Target, the succinoglycan biosynthesis protein ExoI from the Rhizobium/Agrobacterium group: MFLAGIVWLAFTQAAHATPVEYFELREGAVLESGDTWSLHGQRYRLYGVQSCLRGTVFTNNVGVKQDCGGASLAVLVAFIRDTHPSCAPIAKASSITYVVCFATIAGERLDLGTMLIAEGYAFAALDARGLPINTVYSVAEQQARNRKVGLWQFPDIAHPAILLGRAAKSDQERSK

Starting binder, a nanobody: EVQLVESGGGLVQAGGSLRLSCVASGITVKGRLMAWYRQPPGNERDWVATIGETWTLYADSVKGRFTVSRDNAKNTLYLQMNSLEPEDTATYYCWDARKFIWGQGTLVTVSS

A model of the two together, with the target as the first chain:
Amino acid sequence: MFLAGIVWLAFTQAAHATPVEYFELREGAVLESGDTWSLHGQRYRLYGVQSCLRGTVFTNNVGVKQDCGGASLAVLVAFIRDTHPSCAPIAKASSITYVVCFATIAGERLDLGTMLIAEGYAFAALDARGLPINTVYSVAEQQARNRKVGLWQFPDIAHPAILLGRAAKSDQERSK
Amino acid sequence: EVQLVESGGGLVQAGGSLRLSCVASGITVKGRLMAWYRQPPGNERDWVATIGETWTLYADSVKGRFTVSRDNAKNTLYLQMNSLEPEDTATYYCWDARKFIWGQGTLVTVSS
């Protein structure tokens, strides 16, 4: 029995390389926050992830107030340096390209958004109705919150989605 | 082992239609963030469409002509392509955002 797949594979080998739509999140990127950066004039954002906003604070274990947005950005920097994540675009809106990124750790491709949220250094983003944009991230956030890891260990941590909801309401009123 | 297998490509005249299929094994397509990409001959790969839990998004070049959907019972992702143009000629790839894997691709040729 001749394998029709052999003819198919010959066609694919001759016409196609494995798609490489991944680009590295690496040095040269200007980090704006724990979920957003710019590179060569293009803005990128992790899909479904919301980091702490700059200017918001939490009180650490020795009673000192720290900037939550700065803490989130520092964690992202460390992840980039340690794992060299790869990213693929999954949506484009105006001036922002939304991406999903992964790091290869011990031979496994692990979603960057999941790792940040599961470790408690980012939050699941919500849509305009207050629903999770990505349910997998919502589950990871609930687990991180229940385990009190990362930022969740601090009782005065403010969920950034609540703050963004207030800001979005103000922007709507101003733009009318 | 996770695998994505695209099919349904072929030769079609401009203005025609094709439906591509991506059969998944080792994962369940229901509610999963998945996408279609295409690589025109001699060119870089372009994003085409994304399907999430409750939403779909399309590249401007295909909006209104292409529709991404899924059949959970068959564990299959679809790309319905209408009003095809010669510039739609490409190898089309299915992609999964949780495992970061591609299928082998299916060739679509649109003749004028």

The site centred on the target's strand residues Ala88 to Ala91, Val100 to Phe102, Arg109 and Asp111, bordered by loops bearing Tyr22 and Tyr47 and a helix bearing Thr135 and Val136. The nanobody met it with all three CDRs and part of its framework. Numbering is sequential along each chain, not by an antibody scheme. All structures and binding outcomes here were computed, and none was checked by experiment.

The first mutant carried W95N in CDR3, where the tryptophan hydrogen-bonded to target Tyr22 and lay against Tyr22, Ala88 and Ile90. Computed binding went down relative to the starting design. The complex could not be modelled reliably, but asparagine was probably too small and polar to replace the indole.

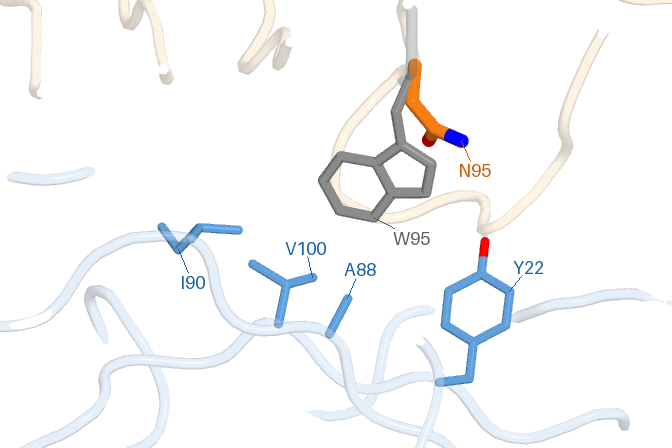
W95N near target Tyr22, Ala88 and Ile90, with the old side chain gray, the new one orange and target residues blue. The close-ups each come from a single predicted structure, whose polar contacts are dashed; some don't hold up in repeat predictions, and the text doesn't count them.

R98E reversed the charge of a CDR3 residue resting on target Val136. This edit was expected to reduce affinity. No dependable structure emerged, though an acid may have been unwelcome in a loop that approached target Asp111.

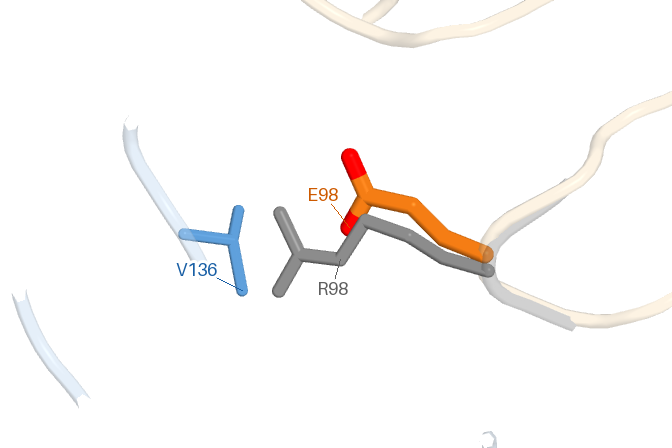
R98E beside target Val136.

F100E replaced a CDR3 phenylalanine that contacted target Val100, Cys101, Phe102, Arg109 and Asp111, with backbone hydrogen bonds to Tyr22 and Arg109. It was expected to hurt binding. The binder's placement became uncertain, plausibly because burying a carboxylate in place of a ring is costly.

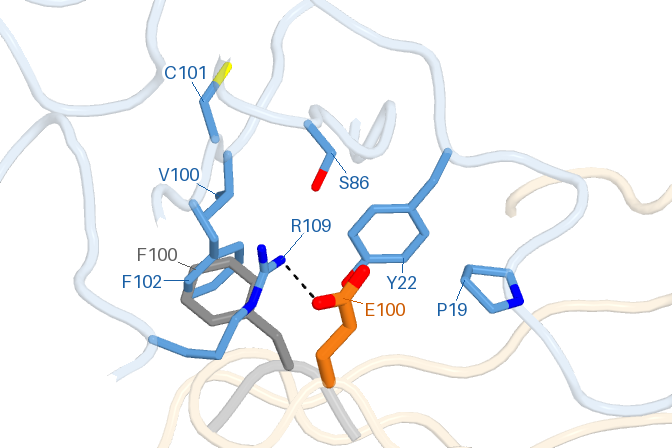
F100E among target Val100, Cys101, Phe102 and Arg109.

In CDR2, E53R exchanged a glutamate that hydrogen-bonded to target Thr135. Predicted affinity fell, and the starting design remained the running best. There was no trustworthy model to inspect, but arginine's side chain cannot accept a hydrogen bond as glutamate's does, which may have mattered.

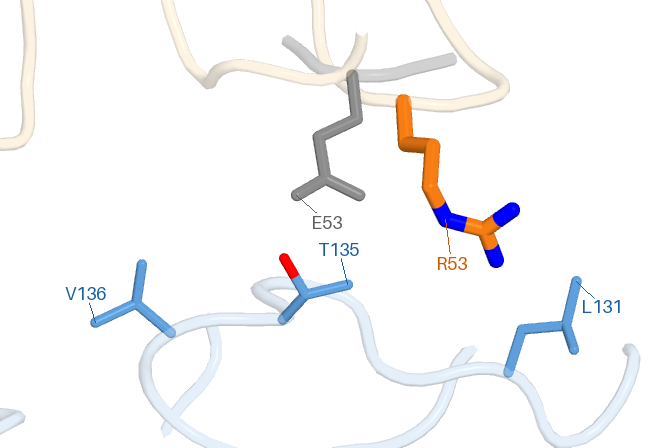
E53R with target Leu131, Thr135 and Val136.

A97Q lengthened a CDR3 residue that only grazed target Val100. Computed binding went up sharply, and this mutant became the running best. Gln97 settled against Val100 and hydrogen-bonded to target Asp111, suggesting that it filled spare room while bringing its amide within reach of the acid.

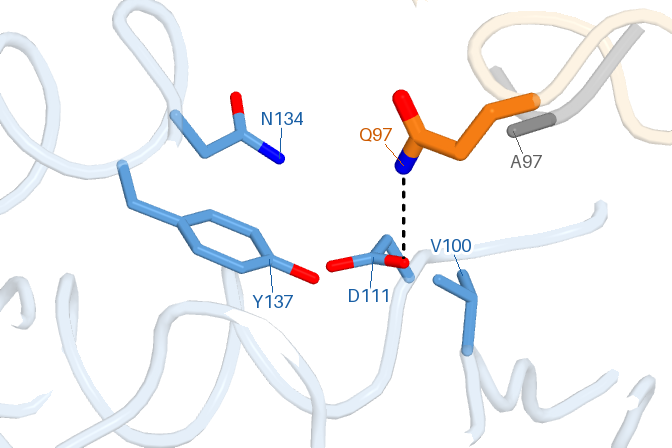
A97Q with target Val100, Asp111, Asn134 and Tyr137.

On that background, R98L replaced an arginine now just brushing target Val136. Expected affinity stayed about the same, and the edit was not kept. Leu98 made no lasting contact, although binder Gln97 gained a hydrogen bond to target Tyr137. The arginine apparently contributed little.

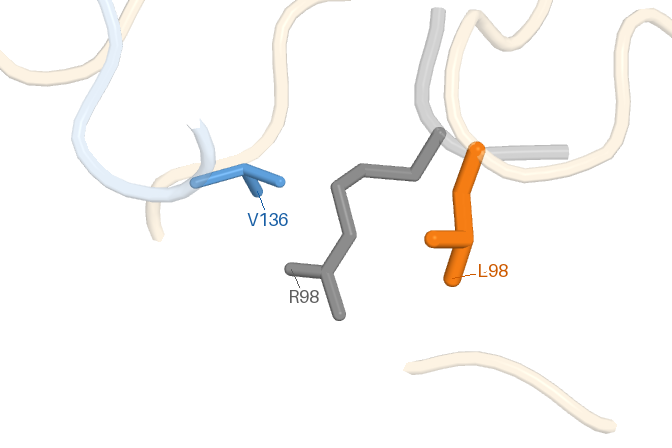
R98L next to target Val136.

L33A shortened the CDR1 leucine that leaned on target Tyr47. It was expected to reduce affinity greatly. No reliable arrangement was found, and a likely cause was that a methyl group could not span the gap to the tyrosine ring.

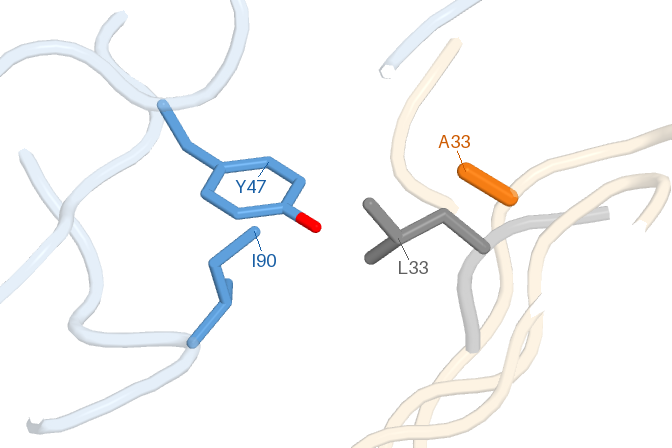
L33A with target Tyr47 and Ile90.

T50V altered a CDR2 threonine that touched target Ile90 and hydrogen-bonded to its backbone. Computed binding dropped steeply, and the complex could not be placed with confidence. Valine has nearly the same shape as threonine, so the missing hydroxyl was the probable cause.

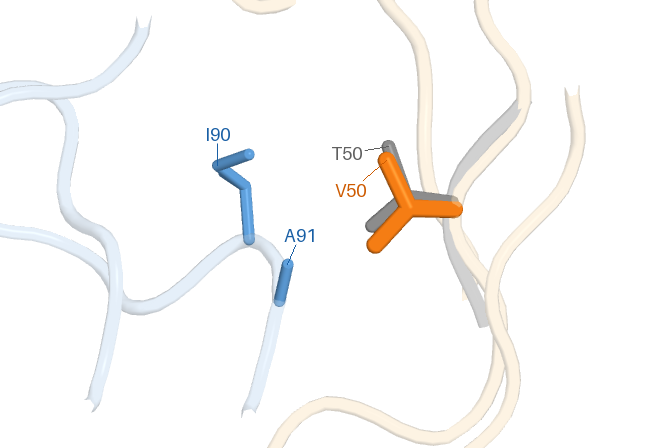
T50V near target Ile90 and Ala91.

L57F enlarged a CDR2 residue in marginal contact with target Ala91. The edit was expected to enhance affinity and joined A97Q in the running best. Phe57 reached both Tyr47 and Ala91 on the target, probably covering more nonpolar surface. Binder Glu53 also gained contacts with target Asn134 and Thr135, while binder Trp55 lost its packing against Tyr47.

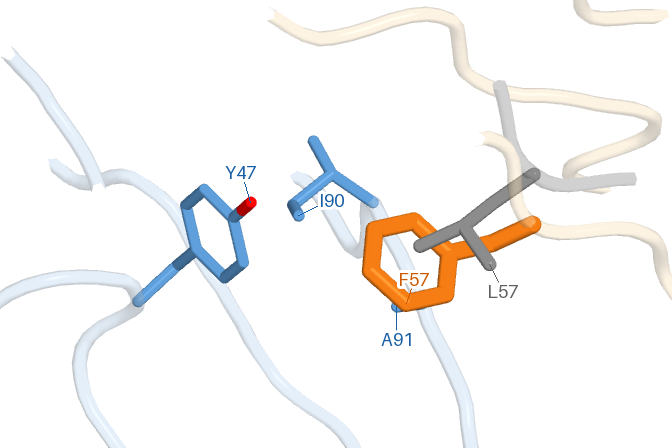
L57F with target Tyr47, Ile90 and Ala91.

T50I put a larger, nonpolar side chain in place of the threonine bonded to the backbone of target Ile90. A large loss of affinity was predicted. No credible complex resulted, but isoleucine lacks the hydroxyl and may also have crowded the strand.

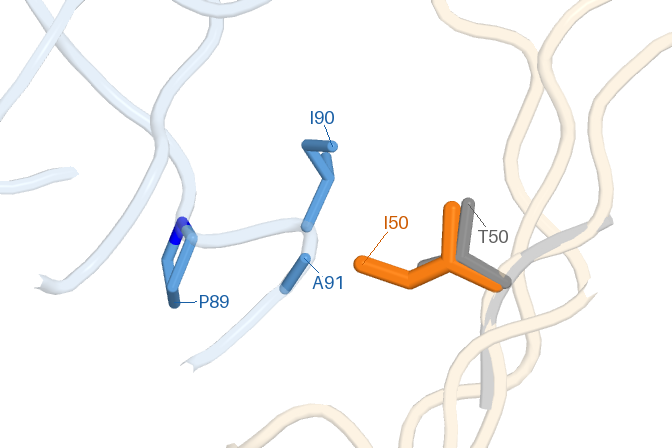
T50I beside target Pro89, Ile90 and Ala91.

T50V was then made with binder Phe57 present, again changing the residue bonded to target Ile90. It was expected to hurt badly. This time a structure was available: Val50 still touched Ile90, but the hydrogen bond was gone, as was the one from binder Trp47 to the same residue's backbone. Packing shifted elsewhere, with gains and losses, and apparently could not make up for these bonds.

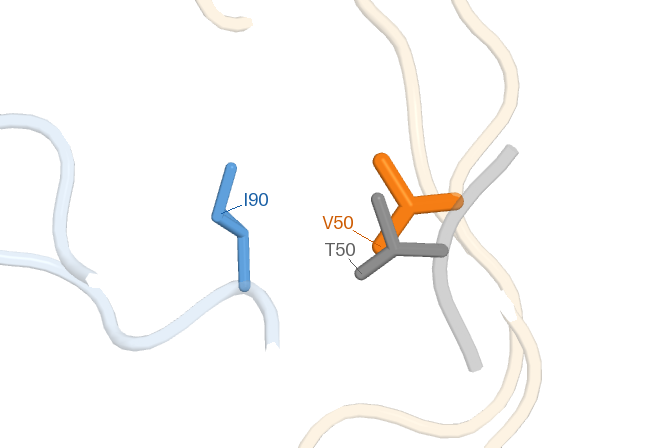
T50V against target Ile90.

One mutant combined L33V, F57L and W95F. Leu33 had contacted target Tyr47, Phe57 target Tyr47 and Ala91, and Trp95 target Ile90 and Val100, with a hydrogen bond to Tyr22. Computed binding went far down, leaving no dependable model. All three side chains shrank, and phenylalanine lacks the indole NH, but the loss could not be assigned to any single edit.

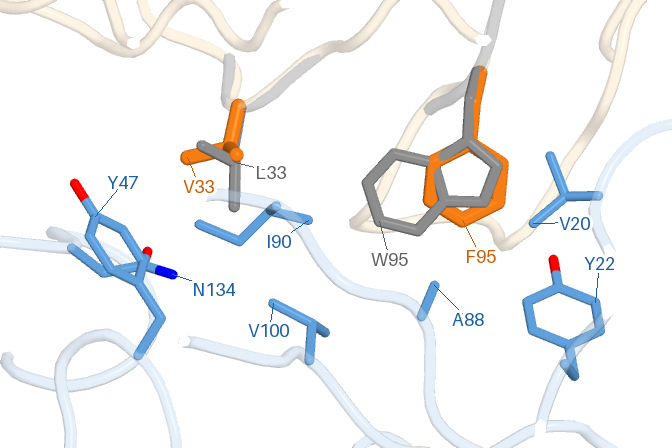
W95F and L33V with target Tyr22, Tyr47, Ile90 and Val100.

R98T put a small polar residue where arginine lay against target Val136. Computed binding was essentially unchanged, so the running best stood. Thr98 found no steady partner. Binder Gln97 gained hydrogen bonds to target Asn134 and Tyr137 while binder Glu53 lost contacts with target Asn134 and Thr135, changes that may have cancelled.

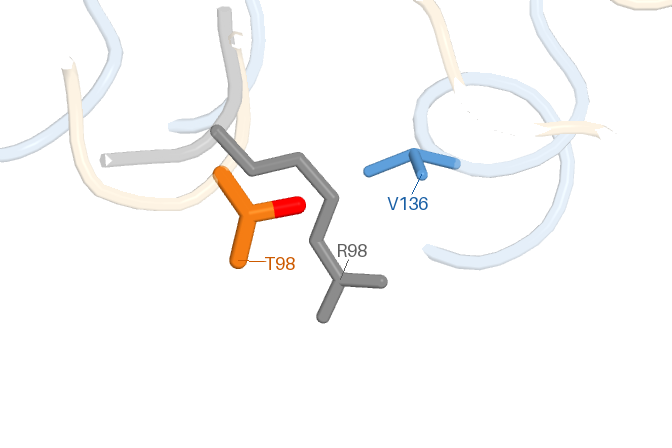
R98T near target Val136.

F100I substituted a branched aliphatic group for the ring seated among target Val100 to Phe102, Arg109 and Asp111. This was expected to reduce affinity substantially. Ile100 kept Phe102 and Arg109 but lost Val100, Cys101, Asp111 and the backbone hydrogen bond to target Tyr22, and CDR2 contacts shifted too. Hydrophobicity alone seemed insufficient without the ring's reach and flat shape.

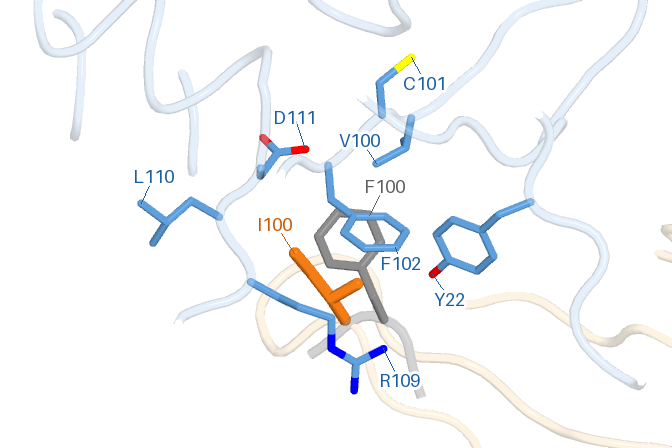
F100I among target Tyr22, Val100, Phe102, Arg109 and Asp111.

W55Y changed a CDR2 tryptophan that by now had no consistent contact with the target. Computed binding went up, and the edit was carried into the running best. Tyr55 lay against target Asp127 and hydrogen-bonded to it, presumably because a phenolic hydroxyl is a good donor to a carboxylate.

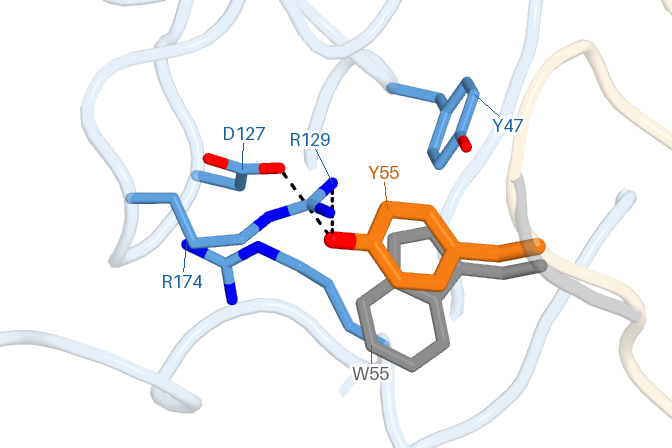
W55Y with target Tyr47, Asp127 and Arg129.

F57S, Q97A and F100M came together. Phe57 had touched target Tyr47 and Ala91, Gln97 target Val100 and Asp111, and Phe100 the strand patch around target Phe102. The combination was expected to hurt severely. Ser57 retained only Ala91, Ala97 had no stable contact, and Met100 lost target Val100, Cys101 and the bond to Tyr22. Each loss probably contributed, though their shares could not be separated.

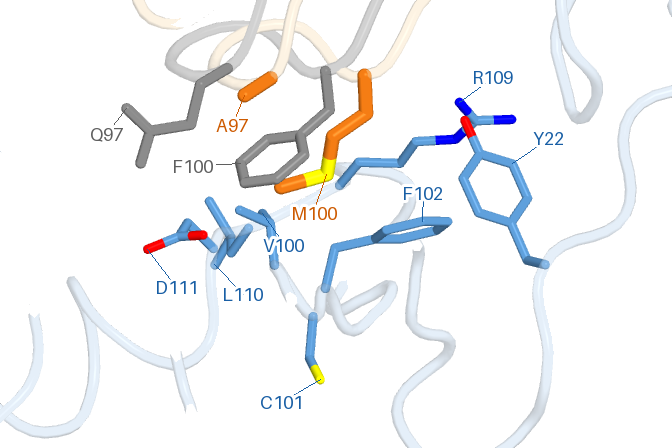
F100M and Q97A with target Val100, Phe102, Arg109 and Asp111.

Another mutant combined K30S, T54R and R98Q. Lys30 in CDR1 had no regular target partner, Thr54 in CDR2 skimmed target Arg129, and Arg98 skimmed target Val136. The set was expected to help, and all three edits entered the running best. Arg54 formed a salt bridge with target Asp127, lay along Leu131 and hydrogen-bonded to the backbone of Pro132. Ser30 and Gln98 made no persistent contacts, while binder Leu33 gained target Ile90 and binder Gln97 bonded to target Tyr137. The arginine's contacts offered a plausible explanation, but no mutant isolated it.

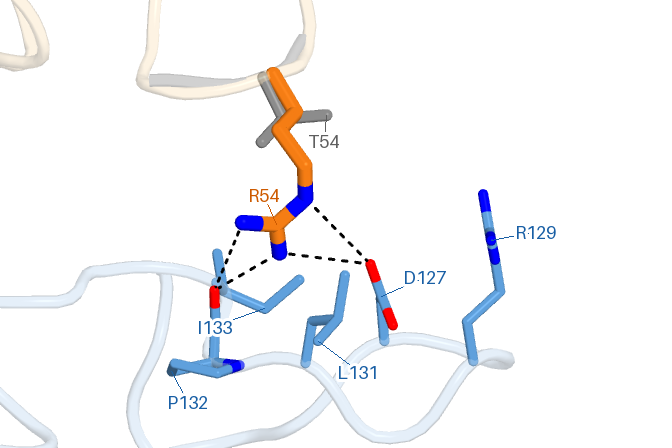
T54R with target Asp127, Arg129, Leu131 and Pro132.

T50I was repeated on this background, where the threonine still touched target Ile90 and bonded to its backbone. Computed binding fell heavily. The geometry was again unresolved, suggesting that the added CDR2 contacts had not made the hydroxyl dispensable.

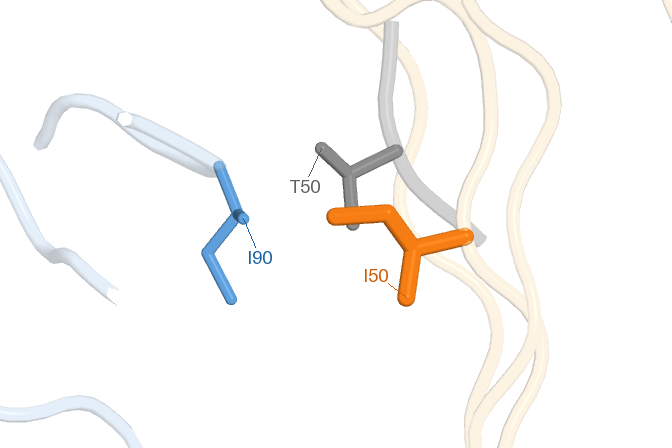
T50I next to target Ile90.

The best design overall carried K30S, T54R, W55Y, L57F, A97Q and R98Q, and its predicted binding was far better than that of the start. Its sequence: EVQLVESGGGLVQAGGSLRLSCVASGITVSGRLMAWYRQPPGNERDWVATIGERYTFYADSVKGRFTVSRDNAKNTLYLQMNSLEPEDTATYYCWDQQKFIWGQGTLVTVSS

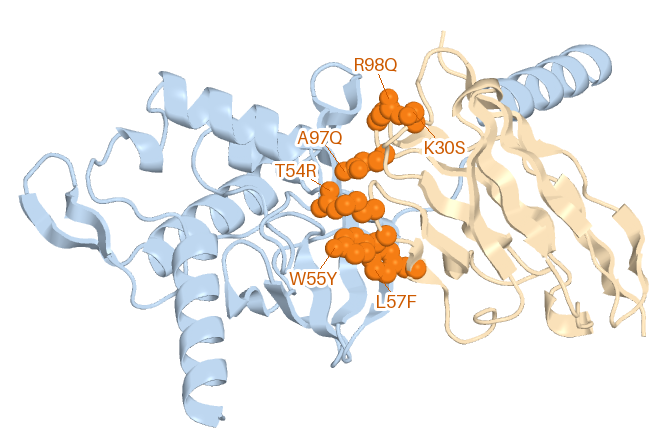
The final complex, with the target pale blue, the binder pale orange and side chains that differ from the start as orange spheres.

Taken together, the predictions favored a binder that covered the target's strands and neighbouring tyrosines with large nonpolar side chains: Phe100 in the patch around target Phe102, Trp95 against target Tyr22 and Ile90, and Leu33 and Phe57 on target Tyr47. They also favored well-placed polar groups, notably the Thr50 hydroxyl at the backbone of target Ile90, Gln97 reaching target Asp111, and Glu53 at target Thr135. Target Asp127 suited a donor, Tyr55, and possibly a cation, Arg54. The binder's framework residues Tyr37, Arg45, Trp47 and Trp102 made contacts too but were never varied, while position 98 tolerated neutral replacements. The changes to avoid in the binder, by these predictions, were a nonpolar residue at 50, smaller side chains at 33, 57, 95 or 97, loss of the ring at 100, arginine at 53 and glutamate at 98.